The target was PTS sugar transporter subunit IIB from Erysipelotrichaceae.

Target sequence: MIRILLCCGGGFSSSAMAKLMQDEIIANHMEDEVSVEYYPFTLAYRVLDQKDVIVCCPHLRPEIPVFMKEHDVKIPLYILPTRMYGMMKISEIYEDVLDVLQIYKETGMNPVHFPNEPNPLTLKRYLSYRKTYGDYHNVEVKK

Starting minibinder: QSSSSIIKRILKIILKIMERIFEQIFDAIEDAEDEDDEDEDEDEYGDEIQKILEFLAEFMVMMKVIILQLIKQQ

Backbone model:
Amino acid sequence: MIRILLCCGGGFSSSAMAKLMQDEIIANHMEDEVSVEYYPFTLAYRVLDQKDVIVCCPHLRPEIPVFMKEHDVKIPLYILPTRMYGMMKISEIYEDVLDVLQIYKETGMNPVHFPNEPNPLTLKRYLSYRKTYGDYHNVEVKK
Amino acid sequence: QSSSSIIKRILKIILKIMERIFEQIFDAIEDAEDEDDEDEDEDEYGDEIQKILEFLAEFMVMMKVIILQLIKQQ
């Protein structure tokens, strides 16, 4: 089971959305695969050893370097593309998280980004990297 | 009966329409930014444009929470 720590601005909407995402997980029978819990980013350090990945809203991008200097962060941070954040679809986020975990394991890069996607603010995709890459290429490319 | 089902169906249609509007607004804003950004670095992505995009994303999340909670109550 992959334990997602969702960190966004400290608003009511983010915590409520995490609860609705967890309801979607249960409705889709994915409880054995993934969980989502919201924390304010300033409090994330308290639960790092209980989580596998931090999924951050784009607004938190400037705060991440300071956070990583102040804490021993041993799990990947993934900054959602702004359009994915606006959509908040757990199925798409989960697919990205699977690949983020692999990239982190192979490279140690943190925050993690996909190839040719260094800036989440300029990305035009609403779907996971896997879906966007496959849909964009009409050639026989294996993933 | 079907009145709860009809309301749920209408709310899902509204959610789809909002998602499509969000995509169209985002595309329009980013197309305008692309015309101006060829000589700037990423830190100059237009602080005002970035704020607008983040506001729209937050607004969309808030509206989705409201609609999804209403659907759940049906």

All structures and binding effects here were computed rather than measured, and could be mistaken.

## Step 1: E19P

The likely effect of E19P was weaker binding. The binder's Glu19, in helix 1, had touched target Met87 and formed a salt bridge with target Lys89. Proline kept only the Met87 contact and, lacking a backbone NH, may also have strained the helix. The starting design remained the template.

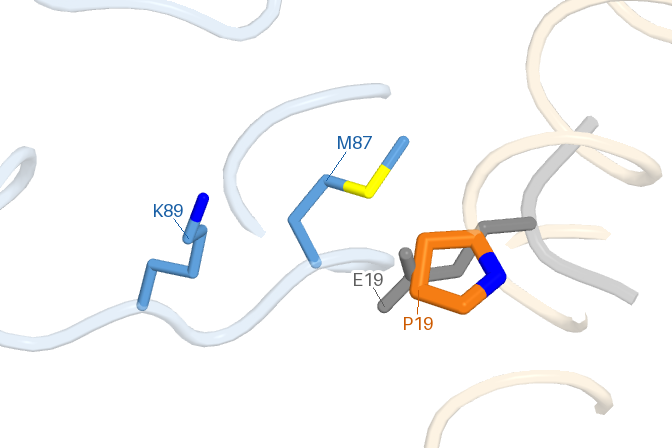
E19P beside target Met87 and Lys89, with the old side chain gray, the new one orange and target residues blue. Only one of the repeated predictions is pictured each time, with dashes for its possible hydrogen bonds; the text goes by what most predictions agree on, which may be fewer bonds.

## Step 2: F22I

The predicted affinity conferred by F22I trailed the template's. The Phe22 ring in helix 1 had lain against target Arg83, Gly86, Met87 and Tyr126. With isoleucine the binder could not be placed reliably, perhaps because a shorter, branched side chain could not cover that surface.

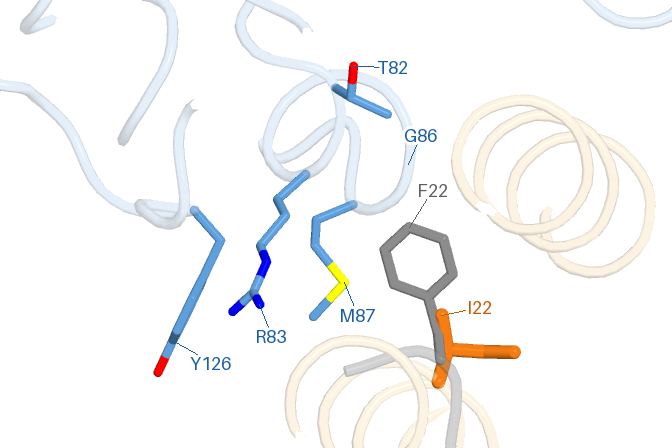
F22I beside target Arg83, Gly86, Met87 and Tyr126.

## Step 3: E19Q/E54L/E58M

What E19Q/E54L/E58M did to modelled binding was improve it. Gln19 kept target Met87 but lost the Lys89 salt bridge. In helix 2, Leu54 added target Pro58 to the existing His59 contact, while Met58 stayed against target Tyr85 without glutamate's hydrogen bond. The binder's Lys64 also gained a hydrogen bond to the target's Met88 backbone.

Nonpolar side chains plausibly suited these rings better than carboxylates, though no substitution could be credited alone. This became the template.

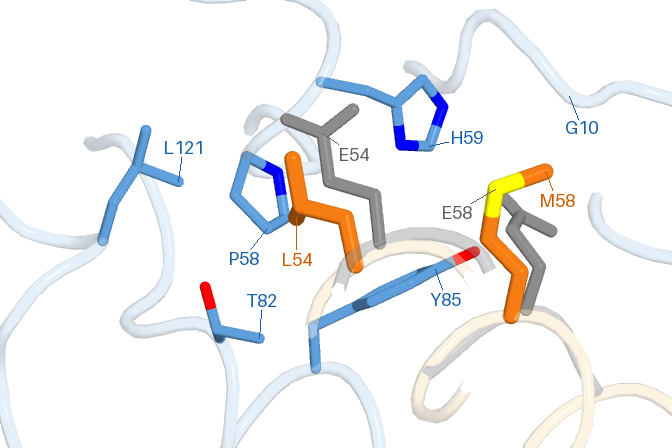
E54L and E58M near target Pro58, His59 and Tyr85.

## Step 4: K64E

For K64E, predicted affinity fell steeply. Lys64, in helix 2, had touched target Met17 and hydrogen-bonded to the backbone of Met87 and Met88. Glutamate cannot donate hydrogen bonds to backbone carbonyls, which may be why no convincing complex emerged.

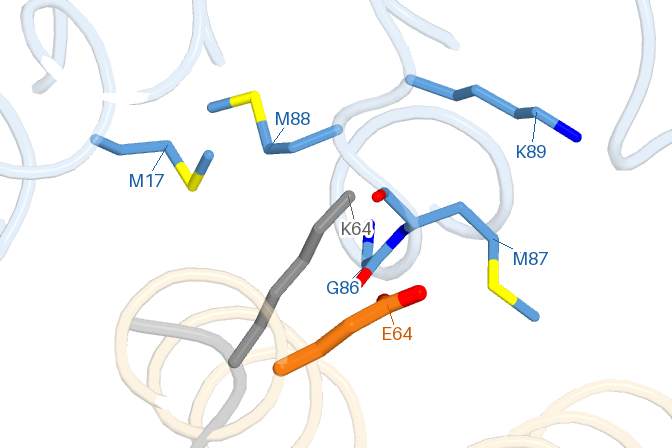
K64E laid onto the earlier design's pose, near target Met17, Met87 and Met88.

## Step 5: F22Y/F26Y/K64L

Introducing F22Y/F26Y/K64L was expected to weaken binding greatly. Hydroxyls were added to Phe22, beside target Gly86 and Met87, and to Phe26, beside target Thr82 and Arg83, while Lys64 lost its amine. The binder's position became uncertain, and the damage could not be apportioned from this step.

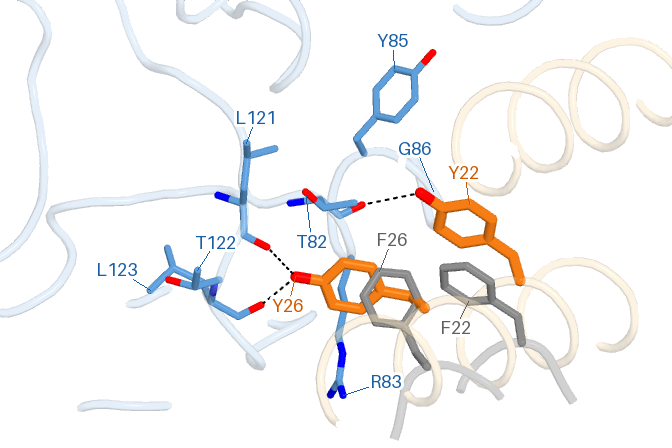
F22Y and F26Y near target Thr82, Arg83 and Gly86.

## Step 6: Q19M/D27G/A57I

In silico, the affinity of Q19M/D27G/A57I declined sharply. Gln19 had touched target Met87, Asp27 had paired with target Arg83, and Ala57 had sat against target Tyr85. No reliable arrangement was found. Glycine removed a charge and may have loosened helix 1, while isoleucine may have crowded the tyrosine.

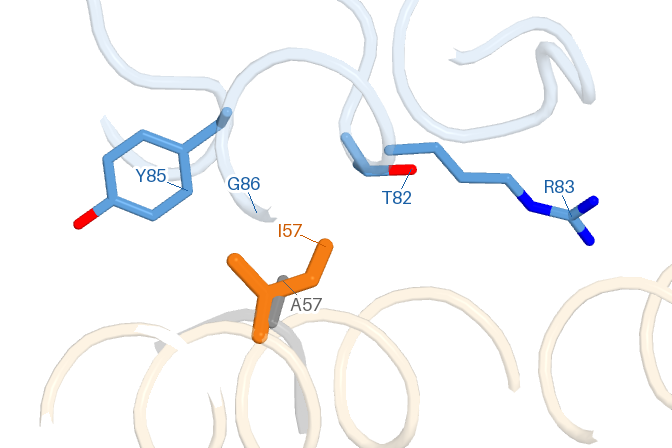
A57I near target Thr82, Tyr85 and Gly86.

## Step 7: D34E/A57Q/L68F

The likely effect of D34E/A57Q/L68F was much weaker binding. Larger side chains replaced Asp34, salt-bridged to target Lys124, Ala57, against target Tyr85, and Leu68, against target Leu20. The model could not settle on a complex. Limited room at position 57 would fit both this step and the previous one, but neither isolated it.

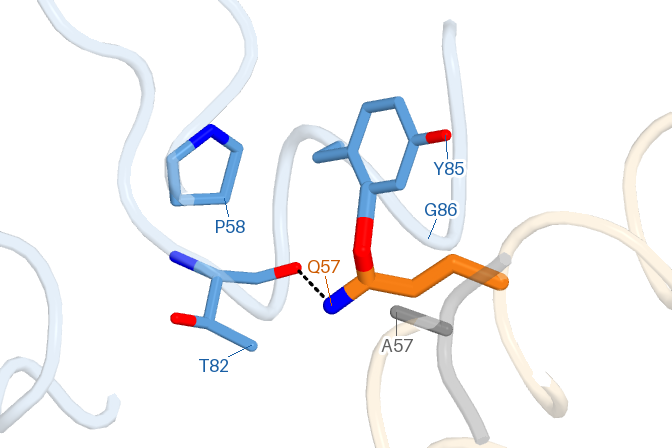
A57Q near target Pro58, Tyr85 and Gly86.

## Step 8: K64L

The computed affinity conferred by K64L fell far short of the template's. Leucine offered a nonpolar surface for target Met17 but no donor for the Met87 and Met88 backbone, and the binder had no dependable placement. Since a neutral residue also fared badly, glutamate's negative charge was probably not the whole problem in step 4. This substitution alone could also have accounted for step 5.

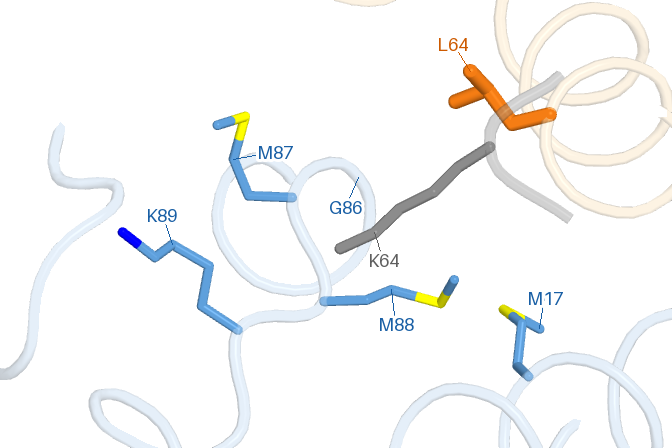
K64L near target Met17, Met87 and Met88.

## Step 9: D27N

D27N did essentially nothing to predicted binding. The salt bridge from helix 1 to target Arg83 became a hydrogen bond. A neutral polar partner apparently sufficed, perhaps because the binder's Glu30 still paired with that arginine. The template kept Asp27.

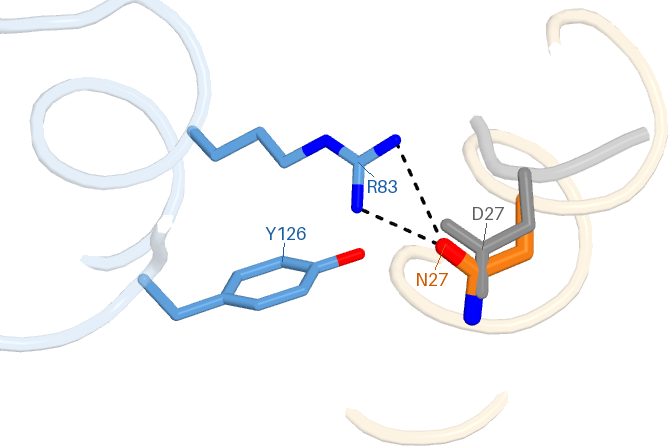
D27N near target Arg83 and Tyr126.

## Step 10: D27E/K64Y/Q69S

For D27E/K64Y/Q69S, modelled affinity dropped a long way. Glu27 retained the charge that had engaged target Arg83, and Gln69 had only grazed target Ala16 and Leu20. No trustworthy complex resulted. The main suspect was the exchange of Lys64 for a rigid ring, poorly suited to reproducing its backbone hydrogen bonds.

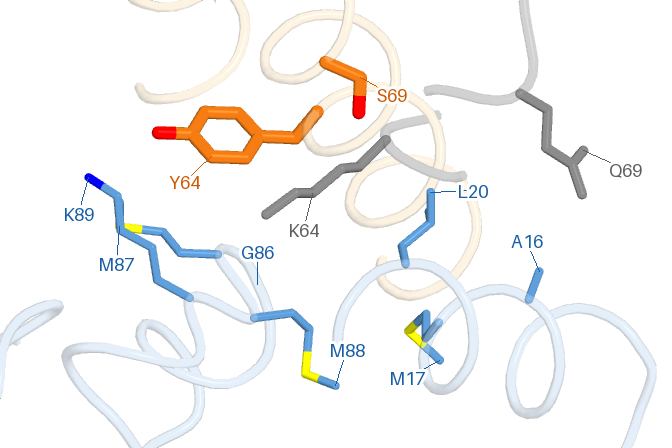
K64Y and Q69S near target Ala16, Met17, Leu20, Met87 and Met88.

## Step 11: F22I/D34L/M60F

With F22I/D34L/M60F introduced, binding was predicted to weaken. The binder shifted on the target. Ile22 held no consistent contact where phenylalanine had met target Gly86 and Met87, nor did Phe60 where methionine had brushed Gly86. Leu34 traded the salt bridge with target Lys124 for contact with Thr122.

Helix 1 picked up other contacts around target Gly86, Leu121 and Thr122, but the binder's Gln19, Leu54 and Ala57 left Met87, Pro58 and Tyr85, respectively. The new contacts apparently did not compensate.

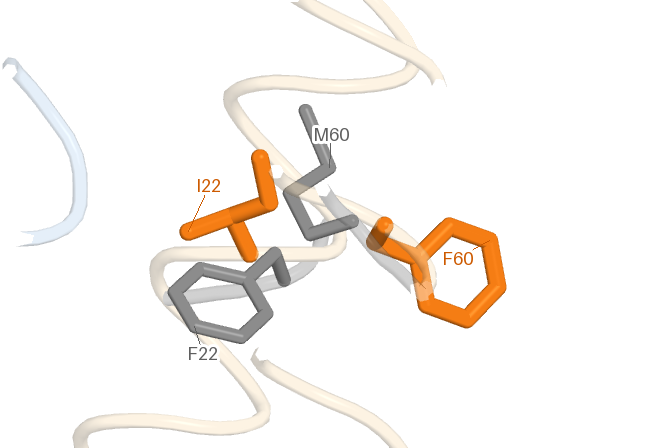
F22I and M60F, with the old binder laid onto the new pose and no target residue close enough to draw.

## Step 12: F22Q/F26E/L54S

In silico, F22Q/F26E/L54S bound far more weakly than the template. Polar residues replaced the nonpolar ones that had covered target Gly86 and Met87, Thr82 and Arg83, and Pro58 and His59. The docking became unreliable, plausibly because both helices lost hydrophobic surface at once.

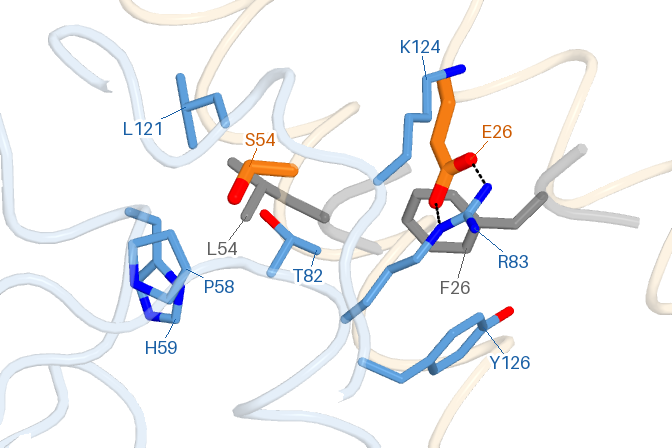
F26E and L54S near target Pro58, His59, Thr82 and Arg83.

## Step 13: Q50W/K64Q/Q69F

The likely effect of Q50W/K64Q/Q69F was a large loss of affinity. Aromatic rings replaced Gln50, next to target Leu121, and Gln69, at the interface's edge. The model found no credible fit. Gln64 could donate hydrogen bonds but lacked lysine's reach and charge, a possible cause, though the added bulk could also have contributed.

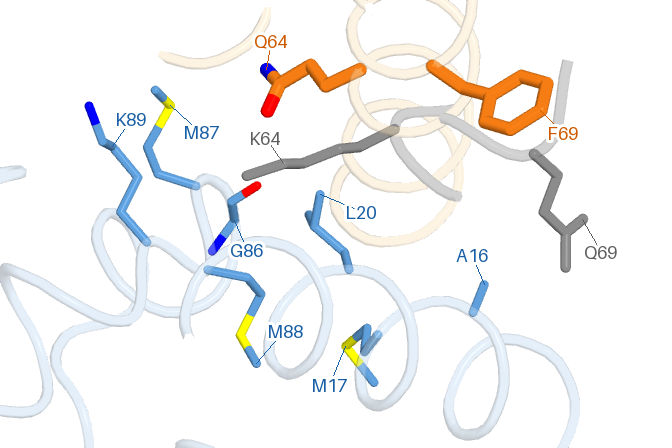
K64Q and Q69F near target Ala16, Met17, Leu20, Met87 and Met88.

## Step 14: V65I

The predicted affinity conferred by V65I was below the template's. Like valine, isoleucine touched target Met17 and Leu20, but the binder's Val61, one turn earlier in helix 2, lost Met17. The extra carbon may have held the helix slightly off an already snug surface.

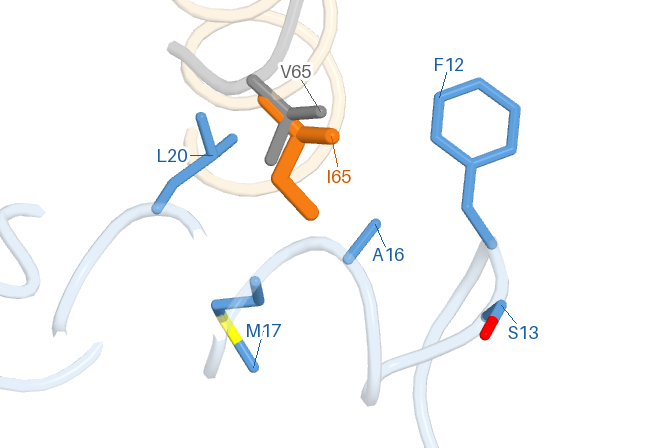
V65I near target Ala16, Met17 and Leu20.

## Step 15: F22Y/E30I/K72I

F22Y/E30I/K72I reduced modelled binding. Tyr22 kept target Gly86 and Met87 and added hydrogen bonds to the Thr82 and Arg83 backbone. However, Ile30 retained target Lys124 without the Arg83 salt bridge, and Ile72 lost the pairing with target Asp23. The binder's Lys64 also let go of Met17 and Met88. These losses presumably outweighed the gains, leaving tyrosine's own effect unresolved.

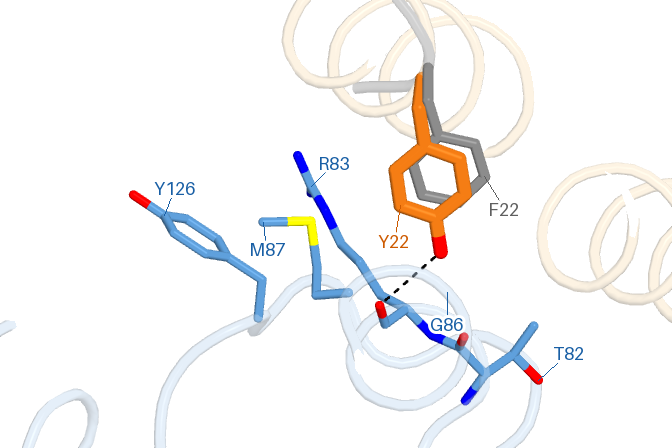
F22Y near target Thr82, Arg83, Gly86 and Met87.

## Step 16: F26M

For F26M, predicted affinity rose. Phe26 had rested against target Thr82 and Arg83. Met26 gave up Thr82 but stayed on Arg83, with a new hydrogen bond involving backbone, and the binder's Asp27 gained contact with target Tyr126. A flexible nonpolar chain may have let helix 1 seat better than a ring did. This became the template.

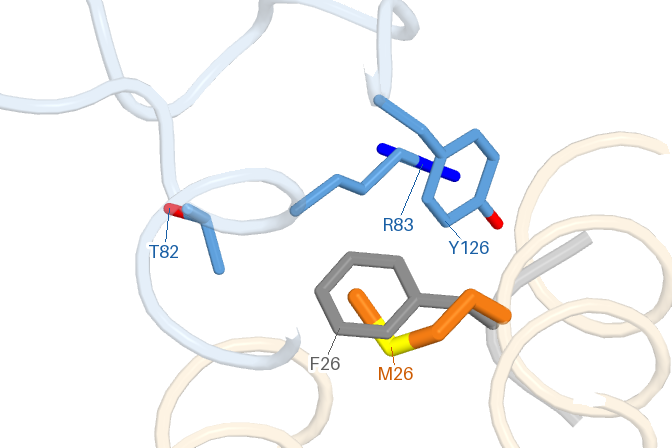
F26M near target Thr82, Arg83 and Tyr126.

## Step 17: E23Q/E30D/L53K

Introducing E23Q/E30D/L53K was predicted to improve binding. The binder's Gln23 stayed against target Tyr126 but moved its hydrogen bonding from that residue to Arg83. Asp30 preserved the Arg83 salt bridge and Lys124 contact, while Lys53, like the leucine before it, only skimmed the target.

The binder's Phe22 gained target Arg83 and Leu54 gained Leu121, although Phe22 and Asp27 lost Tyr126. Closer engagement of Arg83 may explain the gain, but the substitutions were not separated. All were kept.

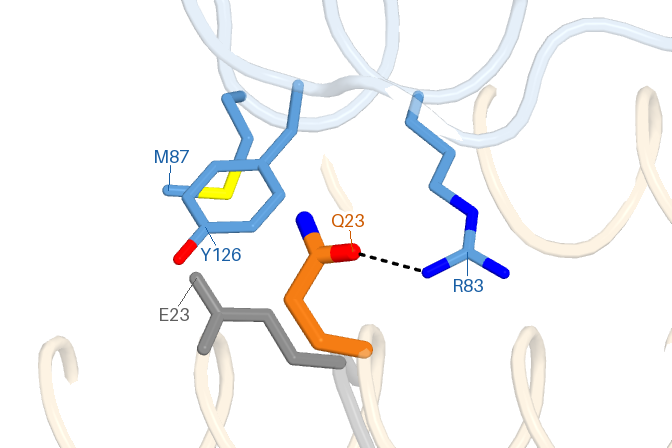
E23Q near target Arg83, Met87 and Tyr126.

## The resulting design

The best design carried E19Q/E23Q/F26M/E30D/L53K/E54L/E58M. It had a confidently modelled interface and was predicted to bind far better than the start.

Final sequence: QSSSSIIKRILKIILKIMQRIFQQIMDAIDDAEDEDDEDEDEDEYGDEIQKIKLFLAMFMVMMKVIILQLIKQQ

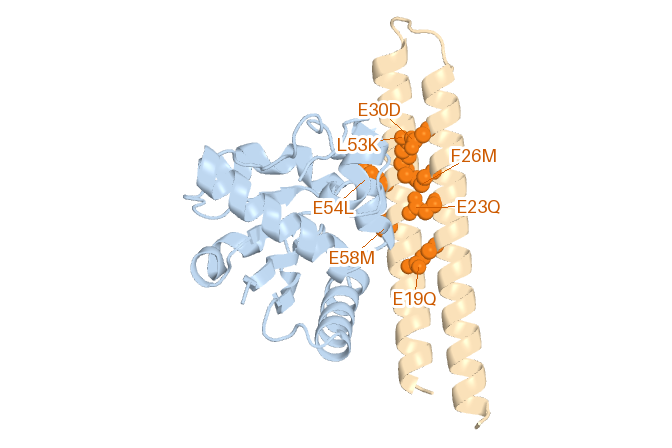
The whole final complex, with the target pale blue, the binder pale orange and side chains that differ from the start as orange spheres.

## What this target wants

On helix 1, the predictions favored Phe22 over target Gly86 and Met87, and flexible Met26 against Arg83. Polar partners surrounded that arginine: Gln23, Asp30 and Asp27, where asparagine served about as well. The binder's Asp34 paired with target Lys124.

On helix 2, the clearest preference was Lys64, whose long side chain reached the target's Met87 and Met88 backbone. Every variant without it was predicted to bind far worse. The favored design also set nonpolar Leu54 against target Pro58 and His59, Ala57 and Met58 against Tyr85, and Val61, Val65 and Leu68 along the Met17 and Leu20 patch, with Lys72 pairing with target Asp23.

The predictions argued against replacing Lys64, and against proline at binder position 19 or isoleucine at 22 or 65. More tentatively, since the evidence came from combined substitutions, they disfavored enlarging Ala57, making the nonpolar contacts polar, or giving up the salt bridges at binder positions 30, 34 and 72.